A minibinder against the Treponema ferric uptake regulation protein

One arginine stood out in the binding site on the Treponema ferric uptake regulation protein: it projected from a helix and met a 92-residue minibinder through salt bridges, hydrogen bonding and packing. All structures and binding effects described here are computed estimates, which only experiments could confirm.

Target sequence: MTYFNEILNSFRKNGMRVTEQRKRLLSIILQNSDLSPKELFYIAHKEDDSIGRATVYRTVRLLQELGYIRRQYVTIVKKRQTDTV

Starting binder: MTKSEKLRILHAYLALLNFAGISVEEVAEAVAEVTPEFTRADTRRLIQLGREMDYATRRLGREPAPEVEREFNALFERFSEIQDRVEREEAQ

Computed backbone of the complex, before any changes:
């Protein structure tokens, strides 16, 4: 079983139907895992205009939670909570 | 922090949905400060829809309702249009 198919099985276990659209999206994300969800959406939507923001954000979030890609943080948000001047 | 950077707070919050140390209201305030056109209620609704889709996936093991996805996409598209405008203004 390939790494790609292992992730697809994880999608099924987490309530995501595996469609050709989602396979294409997964490939895009894995090849561009350093890009933000916004950038991933523009790439994916350009290839398949039926791909919506909901699908992209759900997919990225699931991959992050399962540990297949790194989580991203906004450093500026954290600084607002530290009372740093 | 630039206007563009403040708007990116919403993207980070949506990607994490439980970003530690910041509340939905703080995110909504940051967005509305940059663009009153996207109200605090709009931001709260967008985040609520994201949480509903997450609940469907993680707790119920199912696809979210199509109307939830449609509303999320429509509201987020409005936000994206505003964001693009702000980015153009900051580039000039």
């Amino acid at each position: 079983m390939t790494y790609f198919n292992e992730i697809l099985n994880s999608f099924r276990k987490n309530g995501m139907r595996v469609t050709e659209q989602r396979k294409r999206l997964l490939s895009i994300i894995l090849q561009n895992s350093d890009l933000s969800p916004k950038e991933l959406f523009y790439i994916a939507h350009k290839e398949d205009d039926s791909i919506g923001r909901a699908t992209v954000y759900r997919t990225v979030r699931l991959l992050q939670e399962l540990g297949y890609i790194r989580r991203q943080y906004v450093t500026i948000v954290k600084k607002r909570q530290t009372d740093t001047v | 922090m630039t206007k563009s950077e403040k708007l990116r707070i919403l993207h980070a919050y949506l990607a994490l949905l439980n970003f530690a140390g910041i509340s939905v209201e703080e995110v909504a305030e940051a967005v509305a400060e940059v663009t009153p056109e996207f109200t605090r209620a709009d931001t709260r609704r967008l985040i609520q829809l994201g949480r509903e889709m997450d609940y469907a996936t993680r707790r119920l093991g199912r696809e979210p309702a199509p109307e939830v996805e449609r509303e999320f996409n429509a509201l987020f598209e409005r936000f994206s249009e505003i964001q693009d405008r702000v980015e153009r203004e900051e580039a000039q």

That arginine, target Arg58, paired with binder Glu63 and Glu69. Around it the target presented the basic Lys38, Arg53 and Arg61, the aromatic Tyr57 and Tyr73, and the acidic Glu65. Each variant introduced binder substitutions into the best design so far, initially the starting binder, and was compared with it.

The first variant was R8K+I22E+G61Y+N73K. Binder Arg8 had no lasting contact, Ile22 lay against target Val77, Gly61 grazed target Gly15, and Asn73 touched target Gly52 while hydrogen bonding to the backbone of Arg53 and Ala54. The combination was computed to be strongly unfavorable. No reliable binding pose emerged; lost backbone bonding may have contributed, but no substitution could be singled out.

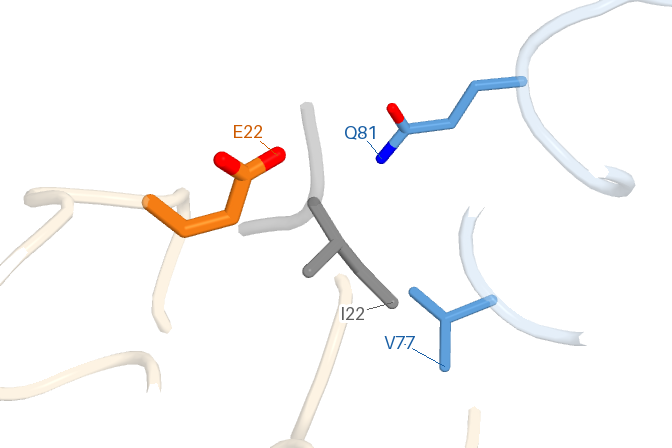
I22E laid onto the earlier pose near target Val77 and Gln81, with the old side chain gray, the new one orange and target residues blue. Each close-up shows one of several predicted models, with close polar atoms joined by dashes; the discussion ignores those that don't recur across predictions.

H11W replaced a histidine in the binder's first helix that rested on target Lys38 and hydrogen bonded to Tyr57. It was predicted to destabilize the complex. The pose became uncertain, perhaps because the larger indole could not fit while keeping that bond.

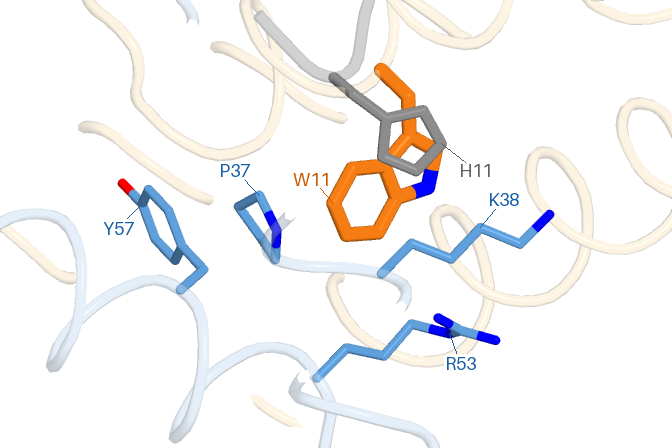
H11W beside target Pro37, Lys38, Arg53 and Tyr57.

H11R+E77W changed the same histidine along with binder Glu77, which formed a salt bridge with target Arg53. The modelled interface deteriorated sharply, leaving no dependable contacts. Adding a cation and removing an anion probably suited this basic surface poorly.

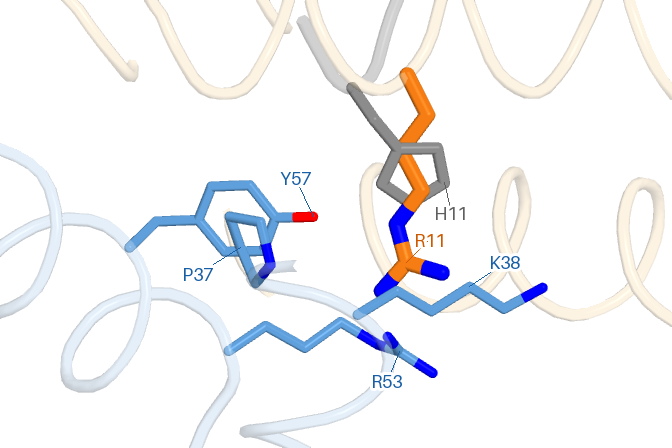
H11R overlaid on the earlier pose near target Lys38, Arg53 and Tyr57.

F72Y added a hydroxyl to a ring in the binder's fourth helix that lay against target Arg53 and Ala54. This was computed to be unfavorable. The tyrosine could not be placed reliably, though burying a polar group without a partner would be a plausible cost.

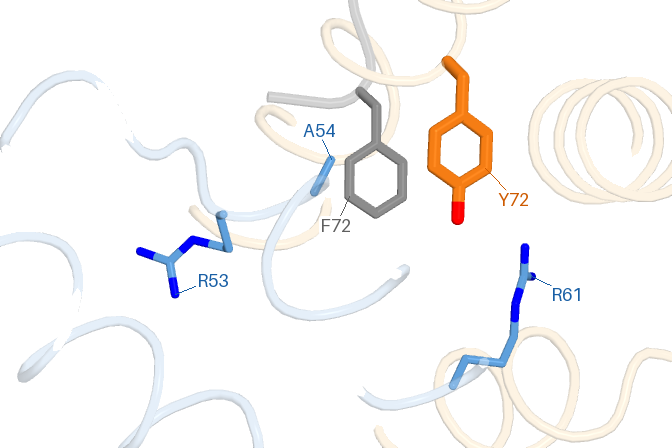
F72Y with target Arg53, Ala54 and Arg61.

In the same helix, E69K+N73S altered Glu69, which touched target Ala54 and paired with Arg58, and Asn73, which bonded to the target backbone. The pair was predicted to destabilize the complex greatly, and no clear pose remained. Lysine may have repelled the arginine, and serine may have been too short to reach the backbone.

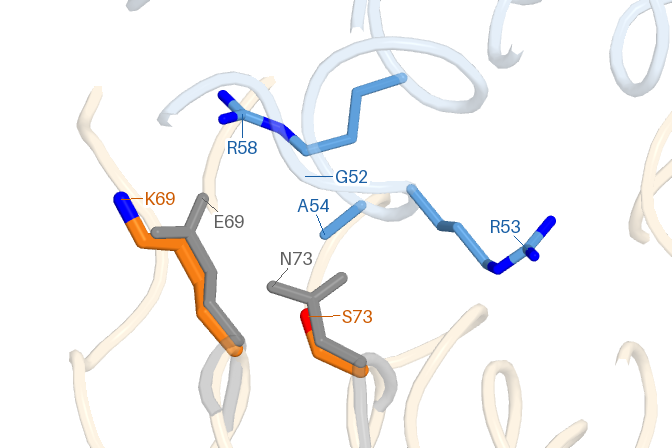
N73S and E69K on the earlier pose, with target Gly52, Arg53, Ala54 and Arg58.

E69R changed only the glutamate beside target Ala54 and Arg58. The modelled interface deteriorated severely, with no settled geometry. Charge reversal here was thus enough for a large penalty, probably because repulsion replaced a salt bridge.

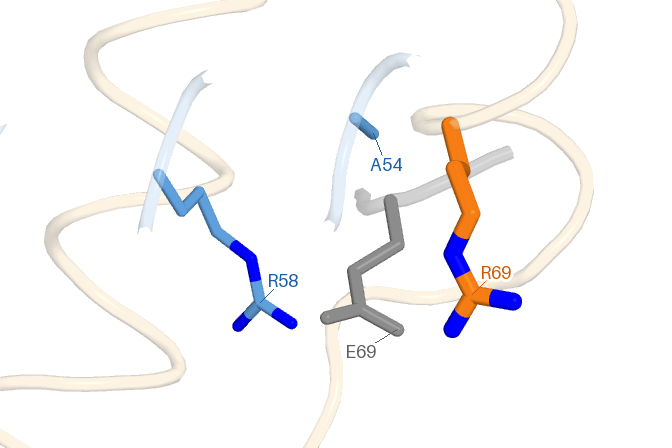
E69R next to target Ala54 and Arg58.

E5D+F19L+A30V+R58E involved binder Glu5 and Ala30, both without steady contacts, Phe19, which touched target Val77, and the binder's own Arg58, which paired with target Glu65. The set was computed to be highly unfavorable. Its pose was unresolved, but an acid facing Glu65 was one likely liability.

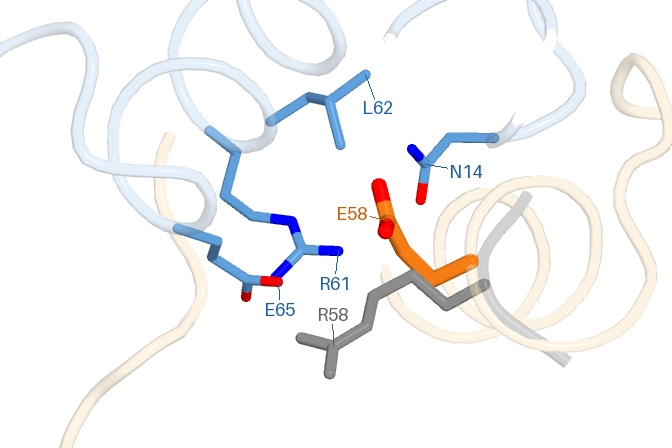
R58E superimposed on the earlier pose near target Asn14, Arg61, Leu62 and Glu65.

F19D put aspartate in place of the binder loop phenylalanine that lay on target Val77. It was predicted to destabilize the complex. No trustworthy pose resulted; a small charged group was presumably a poor companion for valine.

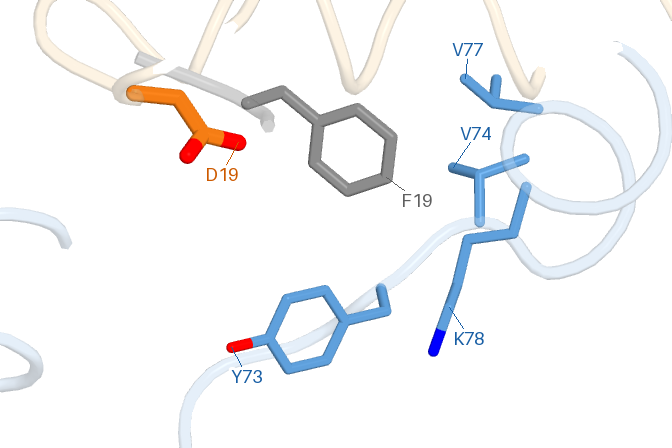
F19D on the earlier pose, with target Tyr73, Val74, Val77 and Lys78.

R58D exchanged the arginine in the binder's third helix that paired with target Glu65. The modelled interface deteriorated, and the new contacts could not be defined. Both acids tried here would have faced a like charge, suggesting that this corner of a basic site preferred a cation.

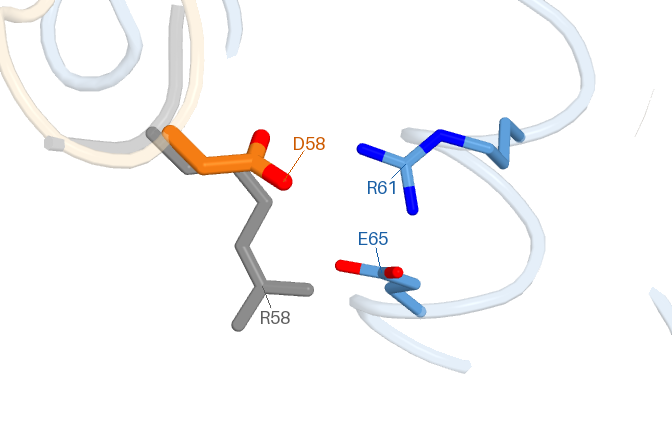
R58D laid onto the earlier pose beside target Arg61 and Glu65.

L14P+M53L+P64I+E69R changed binder Leu14, which touched target Tyr57, and binder Met53, Pro64 and Glu69, which surrounded target Arg58. The variant was computed to be very unfavorable and lacked a convincing pose. E69R had been costly alone, so any further harm from proline in the first helix remained conjecture.

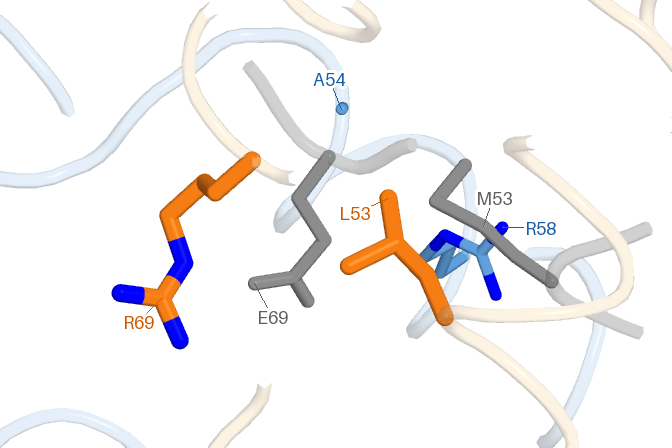
E69R and M53L with target Ala54 and Arg58.

F19D+D54F+Q83Y+D84M altered binder Phe19 at target Val77, binder Asp54 at target Arg61, and binder Gln83 and Asp84 at target Lys38. It was predicted to destabilize the complex severely. With no reliable pose, the removal of salt bridges to Arg61 and Lys38 could only be suspected of compounding the F19D penalty.

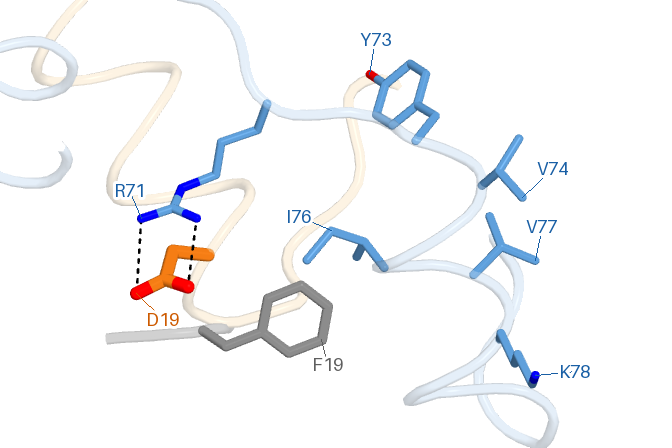
F19D near target Arg71, Tyr73, Val74, Ile76, Val77 and Lys78.

E87Q neutralized a glutamate in the binder's fourth helix that paired with target Lys38. The modelled interface deteriorated greatly, and the binder's placement became uncertain. Because glutamine is nearly the same size, the lost charge was the likely cause.

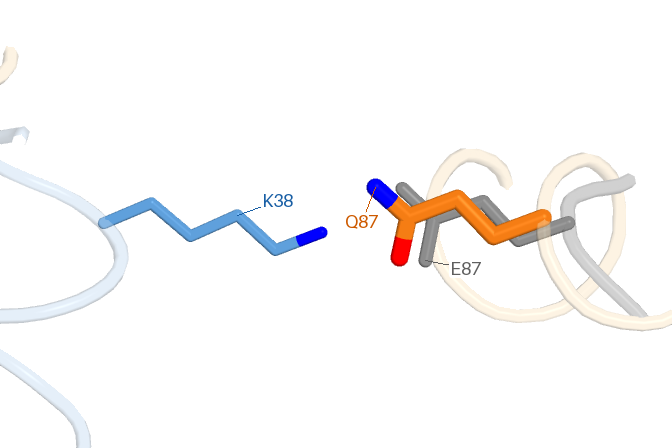
E87Q overlaid on the earlier pose beside target Lys38.

L16Y+G21A changed binder Leu16, which rested on target Arg71 and Tyr73, and the loop residue Gly21, which brushed target Gln81. The pair was computed to be favorable and became the best design so far. Tyr16 lay against target Gln64, Arg71, Tyr73 and Val74, hydrogen bonded to the Gln72 backbone, and used its own backbone to bond with Arg61. Ala21 settled against target Gln81. Broader contact probably helped, although neither substitution was tested alone.

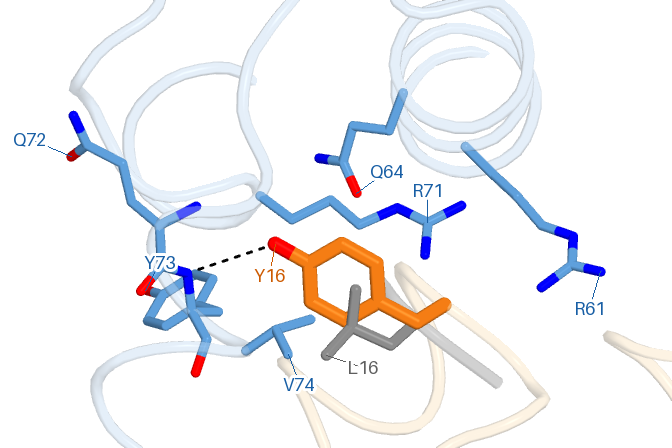
L16Y among target Arg61, Gln64, Arg71, Gln72, Tyr73 and Val74.

On that background, L17W+E63R altered two binder loop residues. Leu17 touched target Arg61, while Glu63 bonded to the backbone of target Arg17 and paired with Arg22 and Arg58. The variant was predicted to destabilize the complex strongly and gave no dependable pose. An arginine among arginines was a likely cause, though the bulky tryptophan may have contributed.

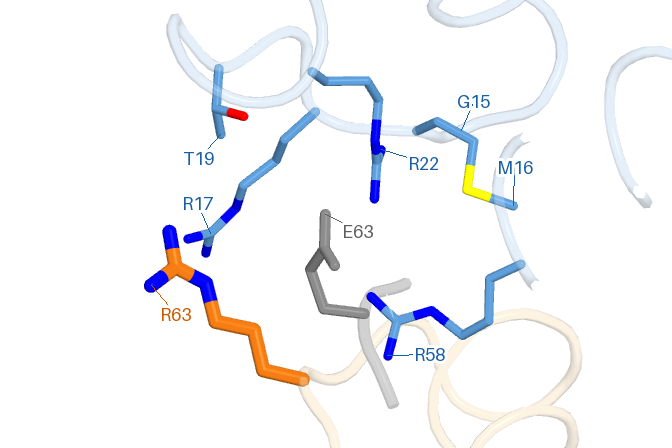
E63R with target Arg17, Thr19, Arg22 and Arg58.

Q83E placed a charge on the fourth-helix position that lay against target Lys38. The modelled interface improved, and the substitution was carried forward. Glu83 kept the packing and added a salt bridge to the lysine, which plausibly explained the gain. Elsewhere, the backbone bond to target Arg61 shifted from binder Tyr16 to Leu14, and binder Met1 and Ala21 lost contact with target Arg80 and Gln81, respectively.

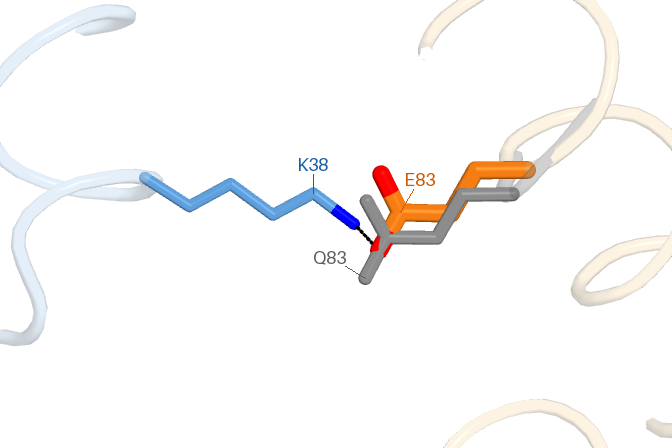
Q83E beside target Lys38.

A12D+Y16L+A21G+E77D restored the starting residues at positions 16 and 21 and changed two others. Binder Ala12 touched target Tyr73, while Tyr16 now met target Pro37, Gln64, Arg71 and Tyr73. Binder Ala21 had no steady partner, and Glu77 paired with target Arg53. The variant was predicted to stabilize the complex and became the best design so far.

Binder Asp12 touched target Pro37, Leu16 lay against target Pro37, Val60 and Tyr73, Gly21 stayed free, and Asp77 kept the salt bridge. Binder Lys6 and Leu10 gained contact with target Ile76, as did Ile9 with target Val74, while Leu14 left target Tyr57 and Arg61 and Met53 left target Arg58. A better-seated first helix may have been responsible, but the credit could not be divided.

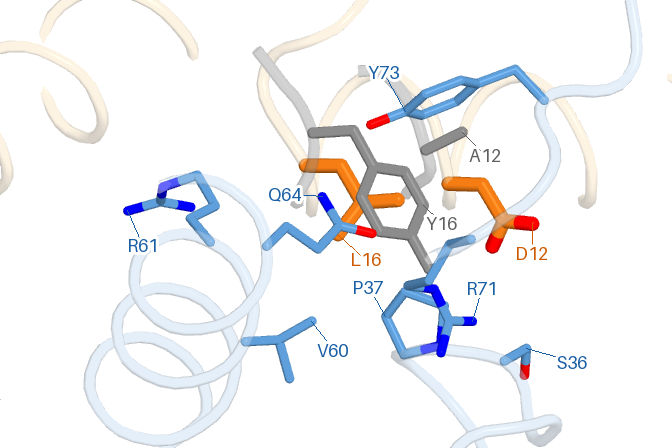
Y16L and A12D with target Pro37, Val60, Gln64, Arg71 and Tyr73.

H11D+E63L+F72E+N73E changed binder His11 at target Lys38 and Tyr57, Glu63 among the target arginines, Phe72 at target Ala54 and Tyr57, and Asn73 at the target backbone. It was computed to be strongly unfavorable. Asp11 and Glu73 preserved the hydrogen bonding, and Glu72 even paired with target Arg58. However, positions 11 and 72 no longer packed against target Tyr57, and Leu63 only skimmed target Arg17. The lost ring packing and Glu63 salt bridges probably outweighed any benefit from extra acids.

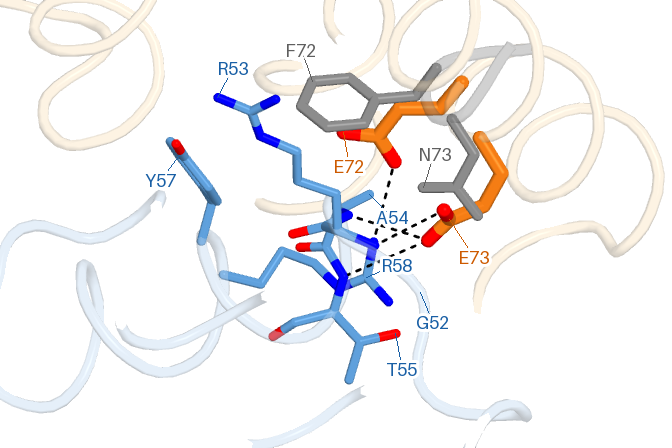
N73E and F72E near target Gly52, Arg53, Ala54, Tyr57 and Arg58.

A15I+E63A replaced binder Ala15, which touched target Pro37 and Tyr57 and bonded through its backbone to Arg61, and Glu63, the partner of target Arg17, Arg22 and Arg58. The modelled interface deteriorated sharply. Ile15 retained the alanine's contacts, but Ala63 held none. Binder His11 lost target Tyr57, and binder Tyr13 traded a bond to the target Ile76 backbone for packing against Tyr73. Removing the carboxylate was the likelier cause, though isoleucine may have displaced the first helix.

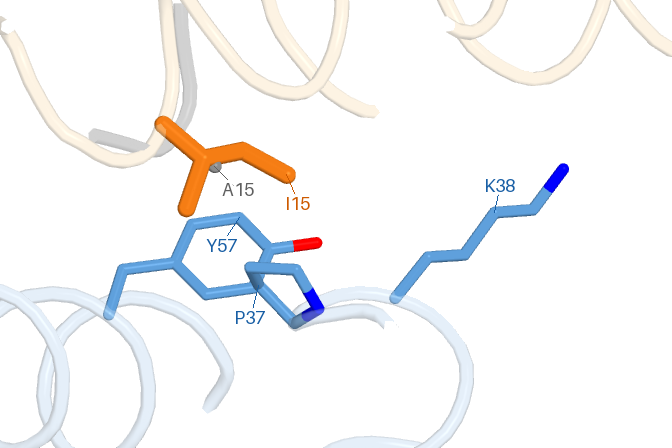
A15I with target Pro37, Lys38 and Tyr57.

The best design overall came from A12D+Y16L+A21G+E77D and, after the reversions, differed from the start by A12D+E77D+Q83E. It was computed to be far more favorable than the starting binder, with a confidently predicted interface.

Final binder: MTKSEKLRILHDYLALLNFAGISVEEVAEAVAEVTPEFTRADTRRLIQLGREMDYATRRLGREPAPEVEREFNALFDRFSEIEDRVEREEAQ

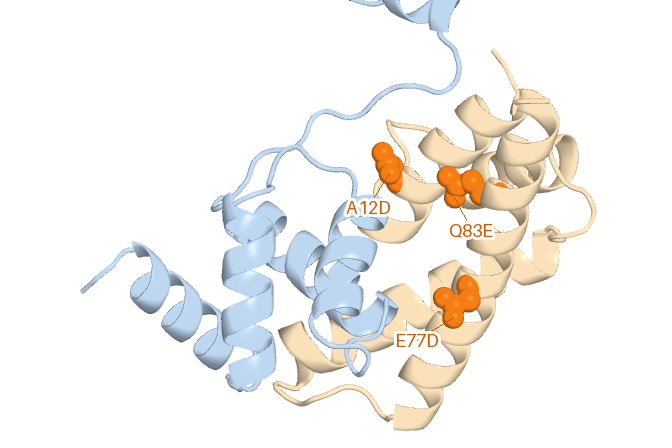
The final complex, with the target pale blue, the binder pale orange and the side chains that differ from the start as orange spheres.

The predictions favored a binder whose acids met particular target cations: Glu63 at Arg22 and Arg58, Glu69 at Arg58, Asp54 at Arg61, Asp77 at Arg53, and Glu83 and Asp84 at Lys38. They also favored glutamate at binder position 87, although its salt bridge was absent from the final model. Binder position 58 was the exception, with arginine preferred opposite target Glu65.

Among these charges, the favored binder set His11 and Phe72 against target Tyr57, bonded Asn73 to the target backbone, and packed its first helix along target Pro37, Tyr73, Val74 and Ile76, with leucine or tyrosine accommodated at position 16. The predictions argued against reversing the binder's charge at 58 or 69, tryptophan at 11, tyrosine at 72 and aspartate at 19. Every variant lacking binder Glu63 also fared far worse, although that residue was never changed alone.